Substitutions in a minibinder directed at a phosphotyrosine protein phosphatase domain

The target was a phosphotyrosine protein phosphatase I domain-containing protein from Acidobacteriota.

Target sequence: MTRSERPFVPPSAAKLRVLFICIGNSCRSPMAESIGRRDAADLFESSSAGLSPLGVVQKLTLATLKTNGYPTDGLSSKAILNNDWATADLVINISGYSRERTFPRDEWHKIEDWNVEDPYGSDPAVYQAGLRPYTRSEQDSAIACV

Starting binder sequence: QFSAEEIKAALAEAIKEFGSSPSFSASSAEGFIMMMKMLVKRLKKYLKKKKKKLKKKKKKKKKQ

The two are predicted to dock like this:
Amino acid sequence: MTRSERPFVPPSAAKLRVLFICIGNSCRSPMAESIGRRDAADLFESSSAGLSPLGVVQKLTLATLKTNGYPTDGLSSKAILNNDWATADLVINISGYSRERTFPRDEWHKIEDWNVEDPYGSDPAVYQAGLRPYTRSEQDSAIACV
Amino acid sequence: QFSAEEIKAALAEAIKEFGSSPSFSASSAEGFIMMMKMLVKRLKKYLKKKKKKLKKKKKKKKKQ
């Protein structure tokens, strides 16, 4: 075999599609999506969604990303849709909830749990809602089972 | 260049390292950025090491 000619090799197969999940899709998972889009675009495609979406990405989240040079266009707070499950090859679960209570069983093989829990600043959606009473937490099905 | 399965496995290993360290914490937005940046760096480092190891094996086979 010769190396004198570049062999025609088609582009690699479809890139690994990674979906980052947190509770509100307002801080952690949008940040993971943004950082993945800039720093890991050559390795995987990044997206994000929430278990109980707030409907808005936090202003502090957007400002912090921009200050650090990360893209913010296209970031949104949204629910996990059926097409997201069909598209994702790997789901990174930042929510702190178990796959058994949170995700469909036929998707469990895609799940990697990333335990980045902190008492106060780990989920700005909970903090921003002004809830330590657990009013918002009690409305979430996964937390309501506590 | 790397297969989806290689990247998936490397990412799982990088995440496990984060979960085993008690000093590892994301108490702020900047802290989370740092954690995510370290995850990506570890992922790339693992993949580069595997690529170098494969090249060395191919060289040894050619010399035999």
């Amino acid at each position: 075999m010769t190396r004198s000619e570049r062999p025609f090799v088609p582009p690699s197969a479809a890139k690994l599609r990674v979906l980052f999940i947190c509770i509100g899709n307002s801080c952690r998972s949008p940040m993971a999506e943004s950082i993945g889009r800039r720093d890991a675009a050559d390795l995987f495609e990044s997206s994000s969604a929430g278990l109980s979406p707030l409907g808005v990405v936090q202003k502090l989240t957007l400002a912090t990303l921009k200050t650090n040079g990360y893209p913010t266009d296209g970031l949104s707070s949204k629910a996990i849709l059926n097409n997201d499950w069909a598209t994702a090859d790997l789901v990174i679960n930042i929510s702190g909830y178990s796959r058994e209570r949170t995700f469909p069983r036929d998707e469990w093989h895609k799940i990697e749990d990333w335990n980045v829990e902190d008492p106060y600043g780990s989920d700005p959606a909970v903090y921003q809602a002004g809830l330590r009473p657990y009013t918002r937490s009690e409305q979430d099905s996964a937390i309501a089972c506590v | 260049q790397f297969s989806a399965e290689e990247i998936k496995a490397a990412l799982a290993e990088a995440i496990k390292e984060f979960g085993s360290s008690p000093s590892f914490s994301a108490s702020s937005a900047e802290g989370f950025i740092m954690m995510m940046k370290m995850l990506v760096k570890r992922l790339k480092k693992y993949l580069k090491k595997k690529k170098k190891k494969l090249k060395k094996k191919k060289k040894k086979k050619k010399k035999q």

All structures and outcomes described here were computed, and no affinity was measured.

The first mutant changed binder glutamate 30 to phenylalanine and phenylalanine 32 to tyrosine, and was predicted to be strongly deleterious. In the binder's second helix, Phe32 had lain against target Arg28, Met31, Ala32, Ile94 and Trp114. Tyrosine kept only Arg28 and Met31, the new Phe30 grazed target Thr64, and the binder shifted. The starting design remained the parent sequence, to be replaced only by a mutant that surpassed it.

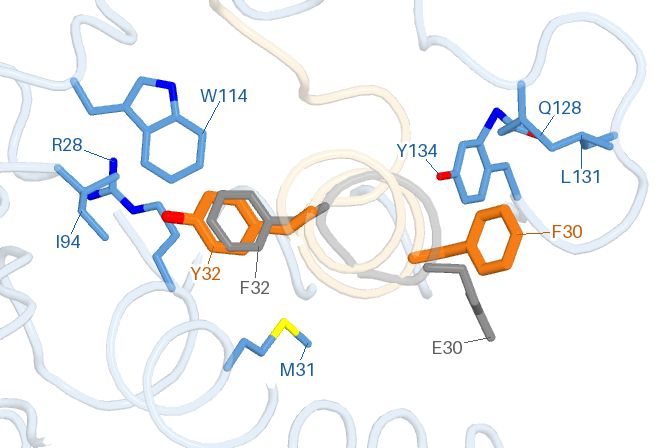
Glutamate 30 to phenylalanine and phenylalanine 32 to tyrosine near target Arg28, Met31 and Trp114, with the parent overlaid on the new pose (old side chains gray, new orange, target blue). In every panel, a dashed line is a polar contact in that particular model; a bond that most other predictions lack is treated as absent in the text.

Changing alanine 26 to serine and glutamate 30 to glutamine was predicted to be neutral. Binder position 26, in the loop between the helices, stayed at the edge of the interface. Gln30 formed a hydrogen bond to target Asn68, but contacts with target Leu16 and Tyr70 were lost elsewhere, perhaps offsetting it.

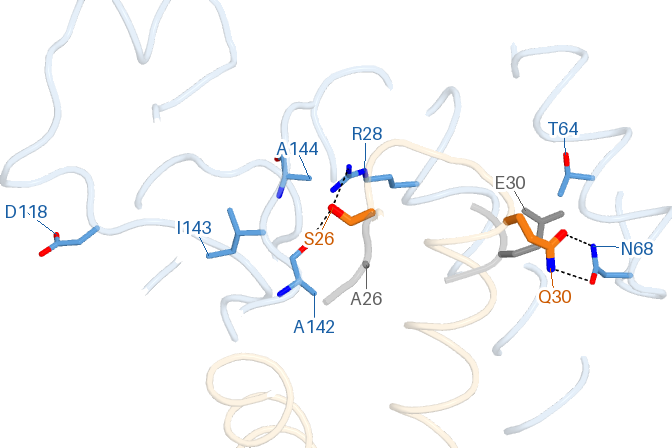
Alanine 26 to serine and glutamate 30 to glutamine, with target Arg28, Thr64, Asn68 and Asp118.

Substituting phenylalanine 24 to leucine and leucine 39 to aspartate was expected to reduce affinity sharply. The binder could no longer be placed reliably. Its Leu39 had rested against target Trp114, where a short, charged carboxylate would probably be costly to bury.

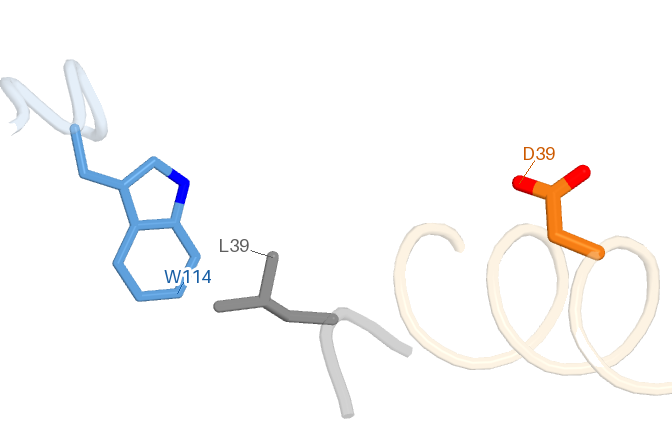
Leucine 39 to aspartate beside target Trp114, with the mutant overlaid on the parent pose.

The mutant combining alanine 4 to isoleucine with phenylalanine 32 to tyrosine came out behind in the prediction. Ile4, in the binder's first helix, kept target Leu16 and added Lys15, whereas Tyr32 retained only target Arg28. Both mutants containing Tyr32 had thus lost hydrophobic contacts, suggesting that this largely nonpolar site accommodated a ring hydroxyl poorly.

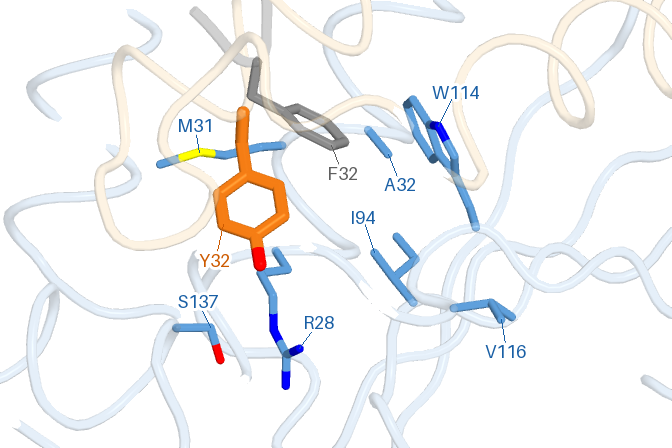
Phenylalanine 32 to tyrosine among target Arg28, Met31, Ala32, Ile94 and Trp114.

Phenylalanine 24 to leucine, now paired with leucine 39 to methionine, left predicted binding essentially unchanged. Binder Leu24 was peripheral, and Met39 preserved the contact with target Trp114, as suited a flexible nonpolar side chain. Tolerance of Leu24 here implicated aspartate 39 in the earlier loss.

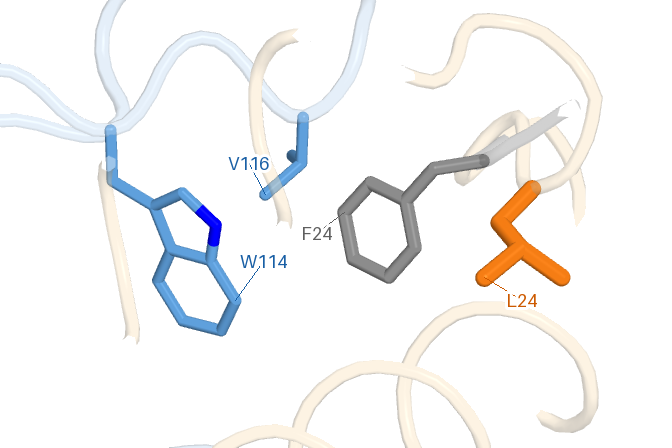
Phenylalanine 24 to leucine, with target Trp114 and Val116.

Together, phenylalanine 2 to valine and phenylalanine 18 to histidine were predicted to impair binding. Binder position 2 made only glancing contacts in either form. Phe18, however, had leaned on target Trp114, while the more polar histidine found no lasting partner and the binder shifted. Loss of that aromatic contact was a plausible cause, although the substitutions were not tested separately.

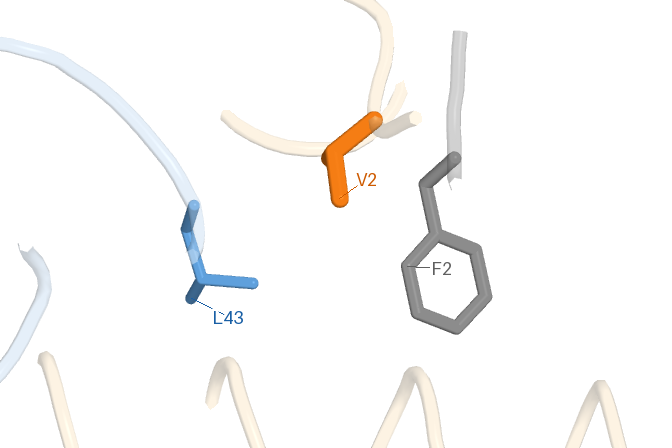
Phenylalanine 2 to valine near target Leu43.

Changing alanine 29 to proline and isoleucine 33 to methionine was predicted to be beneficial. Near the start of the binder's second helix, Ala29 had touched target Met31 and Thr64; proline reached Cys27, Leu60, Thr61, Thr64 and Cys145. Binder Met33 took up target Met31 in place of Leu65 and kept Ile35, Thr64, Asn68 and Tyr70. Proline is well suited to a helix's first turn, and the pair may have filled this surface more completely, though neither could be credited alone. This mutant became the parent sequence.

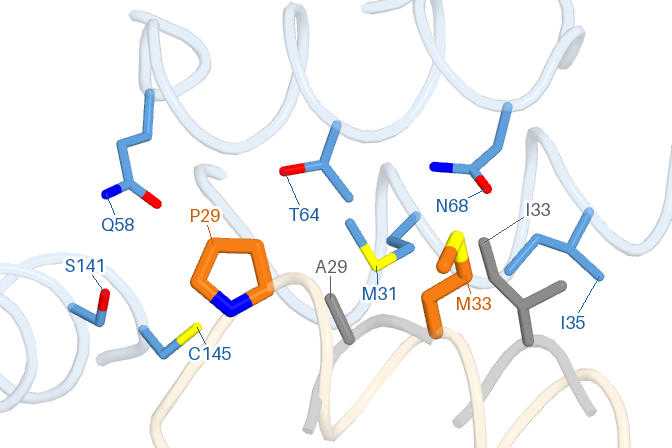
Alanine 29 to proline and isoleucine 33 to methionine, with target Met31, Ile35, Thr64 and Cys145.

Serine 23 to tyrosine with glutamate 30 to glutamine came out level with the new parent sequence in the prediction. Binder loop position 23 had no stable partner before or after, and Gln30 only brushed target Leu60 and Thr64, consistent with both lying outside the core of the interface.

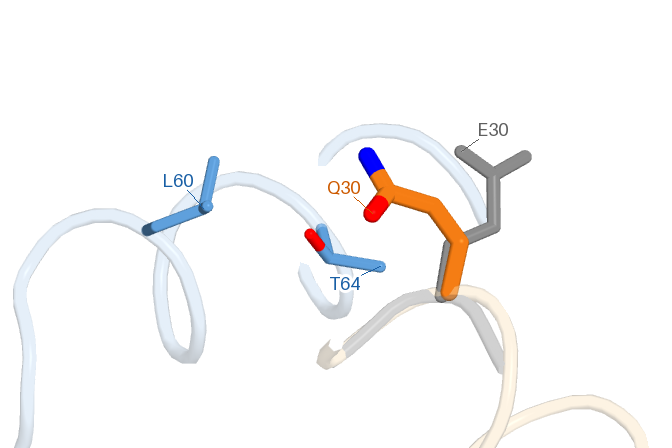
Glutamate 30 to glutamine near target Leu60 and Thr64.

The substitutions glutamate 30 to lysine and leucine 39 to histidine were predicted to impair binding severely. Binder His39 still met target Trp114 and added Val116, while Lys30 skimmed target Thr64 and Asn68, but the binder adopted a different pose. Either the charge reversal or the polar ring on a hydrophobic face could have been responsible.

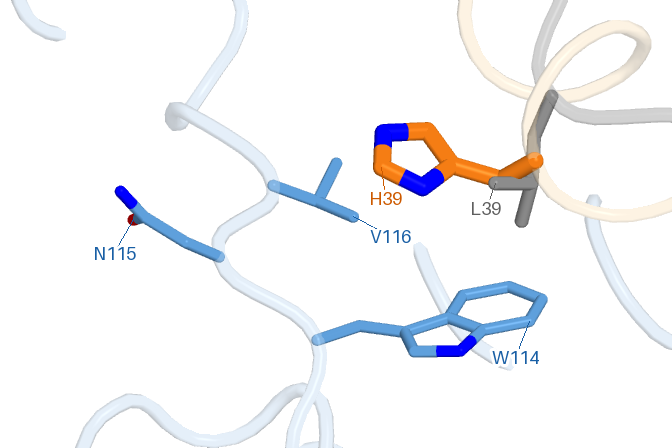
Leucine 39 to histidine beside target Trp114, Asn115 and Val116.

Enlarging isoleucine 7 to tryptophan and leucine 47 to phenylalanine was expected to reduce affinity. Trp7 reached the same target residues as isoleucine, Leu16 and Leu43, whereas Phe47 lost its hold on target Leu43. The binder's own Leu43 also parted from target Leu43 and Phe44, suggesting that bulky rings fitted poorly where both helices met this patch.

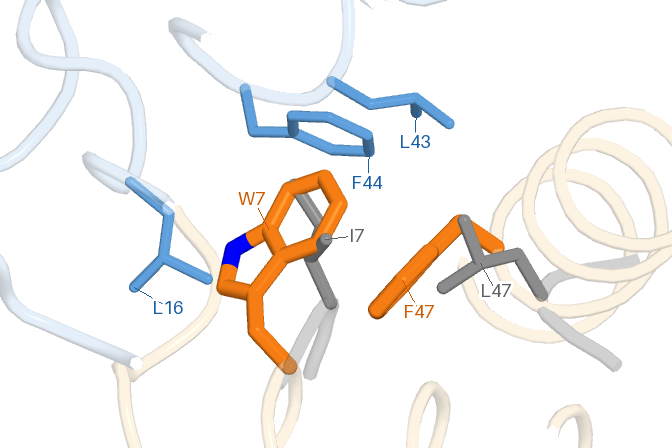
Isoleucine 7 to tryptophan and leucine 47 to phenylalanine, with target Leu16, Leu43 and Phe44.

A mutant carrying glutamate 30 to glutamine and lysine 51 to leucine fell far behind in the prediction. Leu51, further along the binder's second helix, made slight contact with target Leu43. The pose shifted, and binder Ile15 left target Ile92 and Trp114. Because Gln30 had been tolerated twice, Leu51 was the likelier cause, perhaps because an added nonpolar side chain favored another arrangement of the helices.

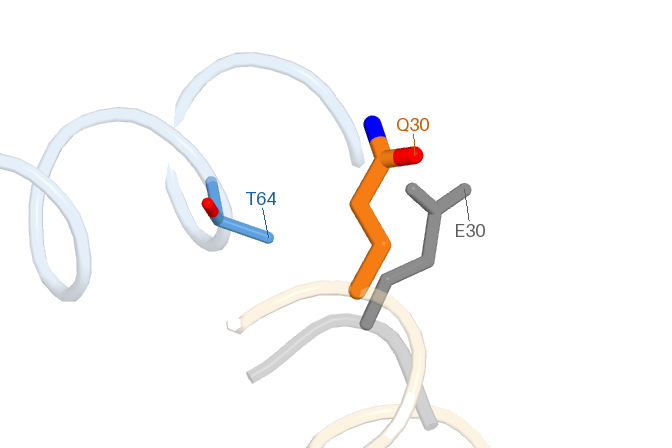
Glutamate 30 to glutamine beside target Thr64.

Leucine 11 to glutamate together with alanine 12 to leucine was predicted to be highly deleterious. No dependable binding mode emerged. Binder Leu11 had nestled against target Phe44 and Leu90, a hydrophobic environment ill suited to a charge. Crowding by the larger residue at position 12, near target Glu112, may also have contributed.

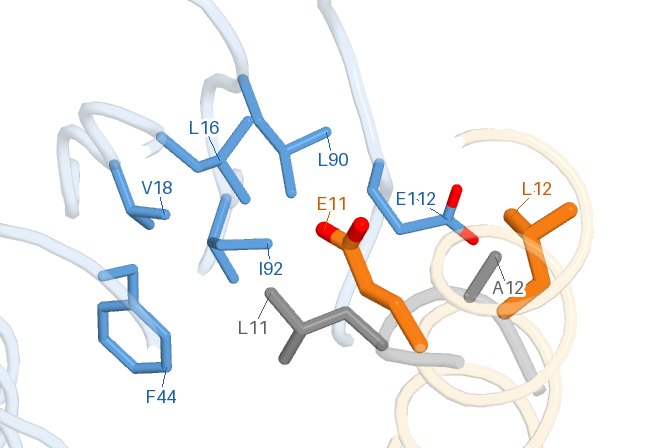
Leucine 11 to glutamate and alanine 12 to leucine, overlaid on the parent pose, with target Phe44, Leu90, Ile92 and Glu112.

For methionine 33 to leucine with methionine 36 to tyrosine, the prediction was impaired binding. Binder Leu33 kept its predecessor's partners, and Tyr36 still lay among target Phe20, Ala32, Ile35 and Trp114, so the local contacts did not explain the result. The first helix did lose contacts with target Leu90, Glu112 and Trp114, possibly because the rigid tyrosine displaced it.

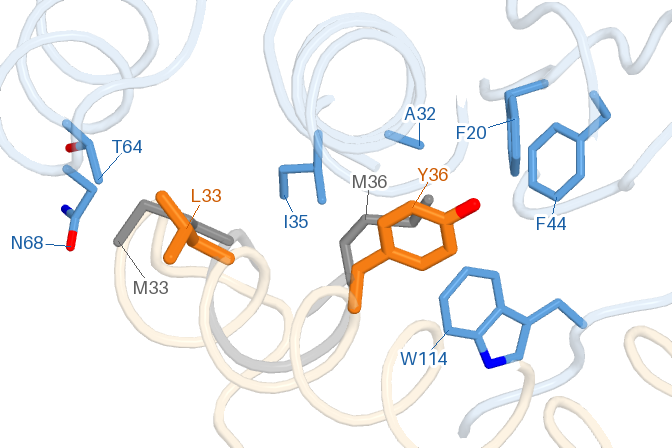
Methionine 33 to leucine and methionine 36 to tyrosine among target Phe20, Ile35, Thr64 and Trp114.

Changing phenylalanine 24 to tyrosine and leucine 39 to glutamine was expected to reduce affinity greatly. Binder Tyr24 had no persistent contact. Gln39 stayed against target Trp114, but binder Met35 lost that residue and Phe32 lost target Ala32. Aspartate, histidine and glutamine at position 39 had all accompanied large losses while methionine had not, which suggested a need for a nonpolar side chain.

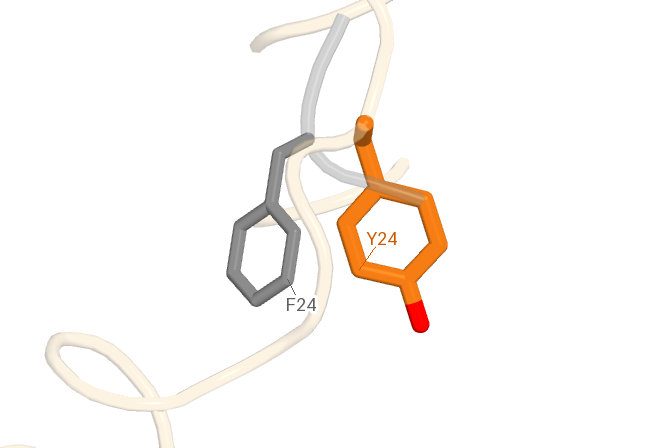
Phenylalanine 24 to tyrosine, with the parent overlaid on the new pose and no target residue near enough to draw.

Methionine 33 to serine combined with leucine 47 to tryptophan was predicted to be markedly deleterious. The binder's position on the target became uncertain. Serine was presumably too small and polar to cover target Met31, Ile35, Thr64, Asn68 and Tyr70 as methionine had, although an aromatic residue at binder position 47 had also featured in an earlier loss.

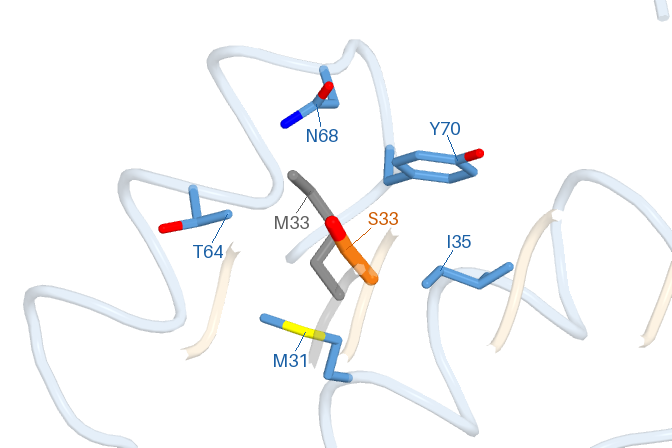
Methionine 33 to serine, with target Met31, Ile35, Thr64, Asn68 and Tyr70.

The pairing of serine 27 to aspartate with proline 29 to glutamine was predicted to be neutral. Binder position 27 remained in light contact with target Cys145. Gln29 gave up target Cys27 and Cys145 but reached Met31 and formed hydrogen bonds to Gln58 and Thr61, so polar interactions apparently compensated for the proline ring. The parent sequence kept Ser27 and Pro29.

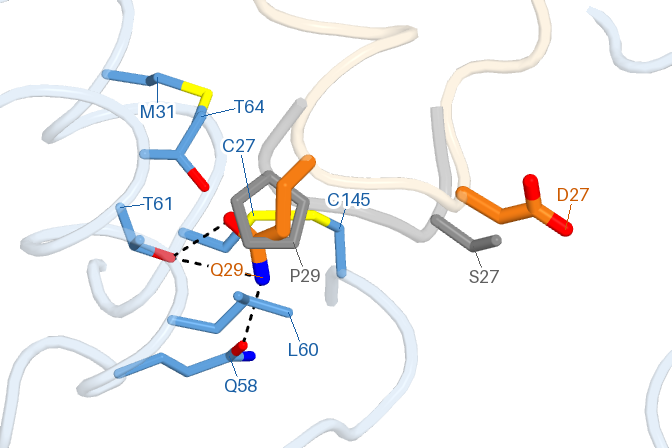
Serine 27 to aspartate and proline 29 to glutamine near target Gln58, Leu60, Thr61 and Cys145.

Substituting lysine 16 to arginine and serine 23 to tyrosine was expected to enhance affinity. Lys16, in the binder's first helix, had lacked a stable partner, whereas arginine formed a salt bridge with target Glu112, an interaction suited to its broad guanidinium group. The backbones of binder Gly19 and Ser27 gained hydrogen bonds to target Trp114 and Cys145, respectively, although binder Phe18 and Met35 left Trp114. Tyr23 stayed unengaged and had earlier appeared in a neutral mutant, making Arg16 the more probable contributor. Both substitutions entered the parent sequence.

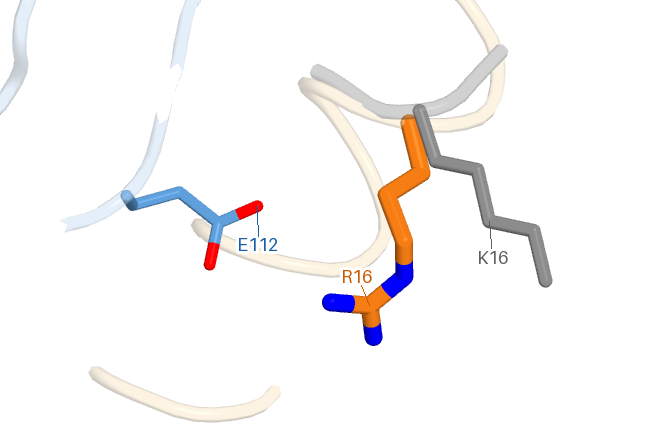
Lysine 16 to arginine beside target Glu112.

Proline 22 to valine with lysine 51 to leucine came out far behind in the prediction. Neither binder position engaged the target consistently before or after, so direct contacts offered no explanation. The pose nevertheless shifted, drawing binder Ile7 away from target Leu16 and Leu43. Leu51 had again accompanied a displaced binder, though removing the proline could also have loosened the loop.

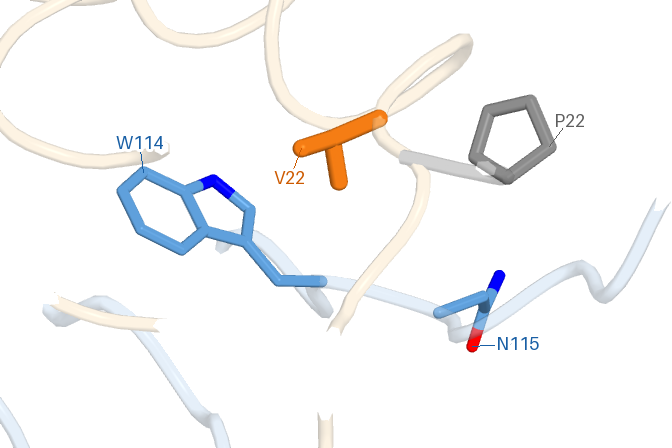
Proline 22 to valine near target Trp114 and Asn115, with the parent overlaid on the new pose.

The best design overall therefore carried lysine 16 to arginine, serine 23 to tyrosine, alanine 29 to proline and isoleucine 33 to methionine. It was predicted to bind better than the starting design, and its interface was modelled with confidence.

Final binder sequence: QFSAEEIKAALAEAIREFGSSPYFSASSPEGFMMMMKMLVKRLKKYLKKKKKKLKKKKKKKKKQ

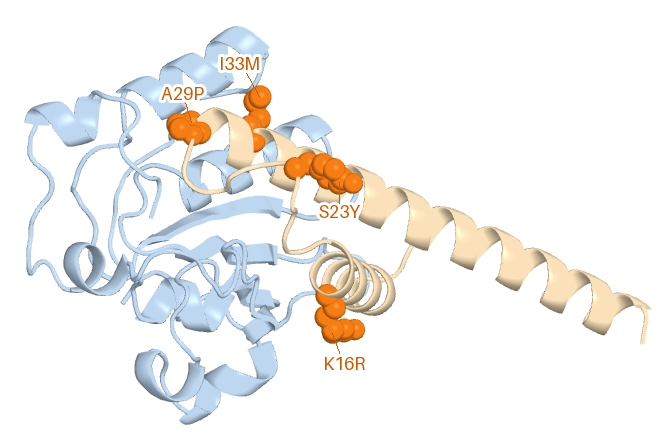
The final complex, with the target pale blue, the binder pale orange and the side chains that differ from the start as orange spheres.

Taken together, the predictions favored two helices presenting a closely fitted hydrophobic face. At its center, binder Phe32 and Met36 covered the surface around target Ala32 and Trp114, supported by leucine or methionine at position 39, while a long nonpolar residue at position 33 spanned target Met31, Ile35 and Thr64. The binder's aliphatic Ile7, Leu11, Ile15, Leu43 and Leu47 extended this face over target Leu16, Leu43, Phe44, Leu90 and Ile92. At the margins, the predictions favored proline or glutamine at position 29 against target Leu60 and Thr61, and arginine at position 16 opposite target Glu112.

Since substitutions were made in pairs, the choices to avoid remained inferences. The predictions disfavored mutants with tyrosine at binder position 32 or 36, polar or charged residues at 11, 18, 33 or 39, aromatic rings at 7 or 47, or leucine in place of Lys51. They favored preserving the size and nonpolar character of the central side chains while adding complementary contacts around them.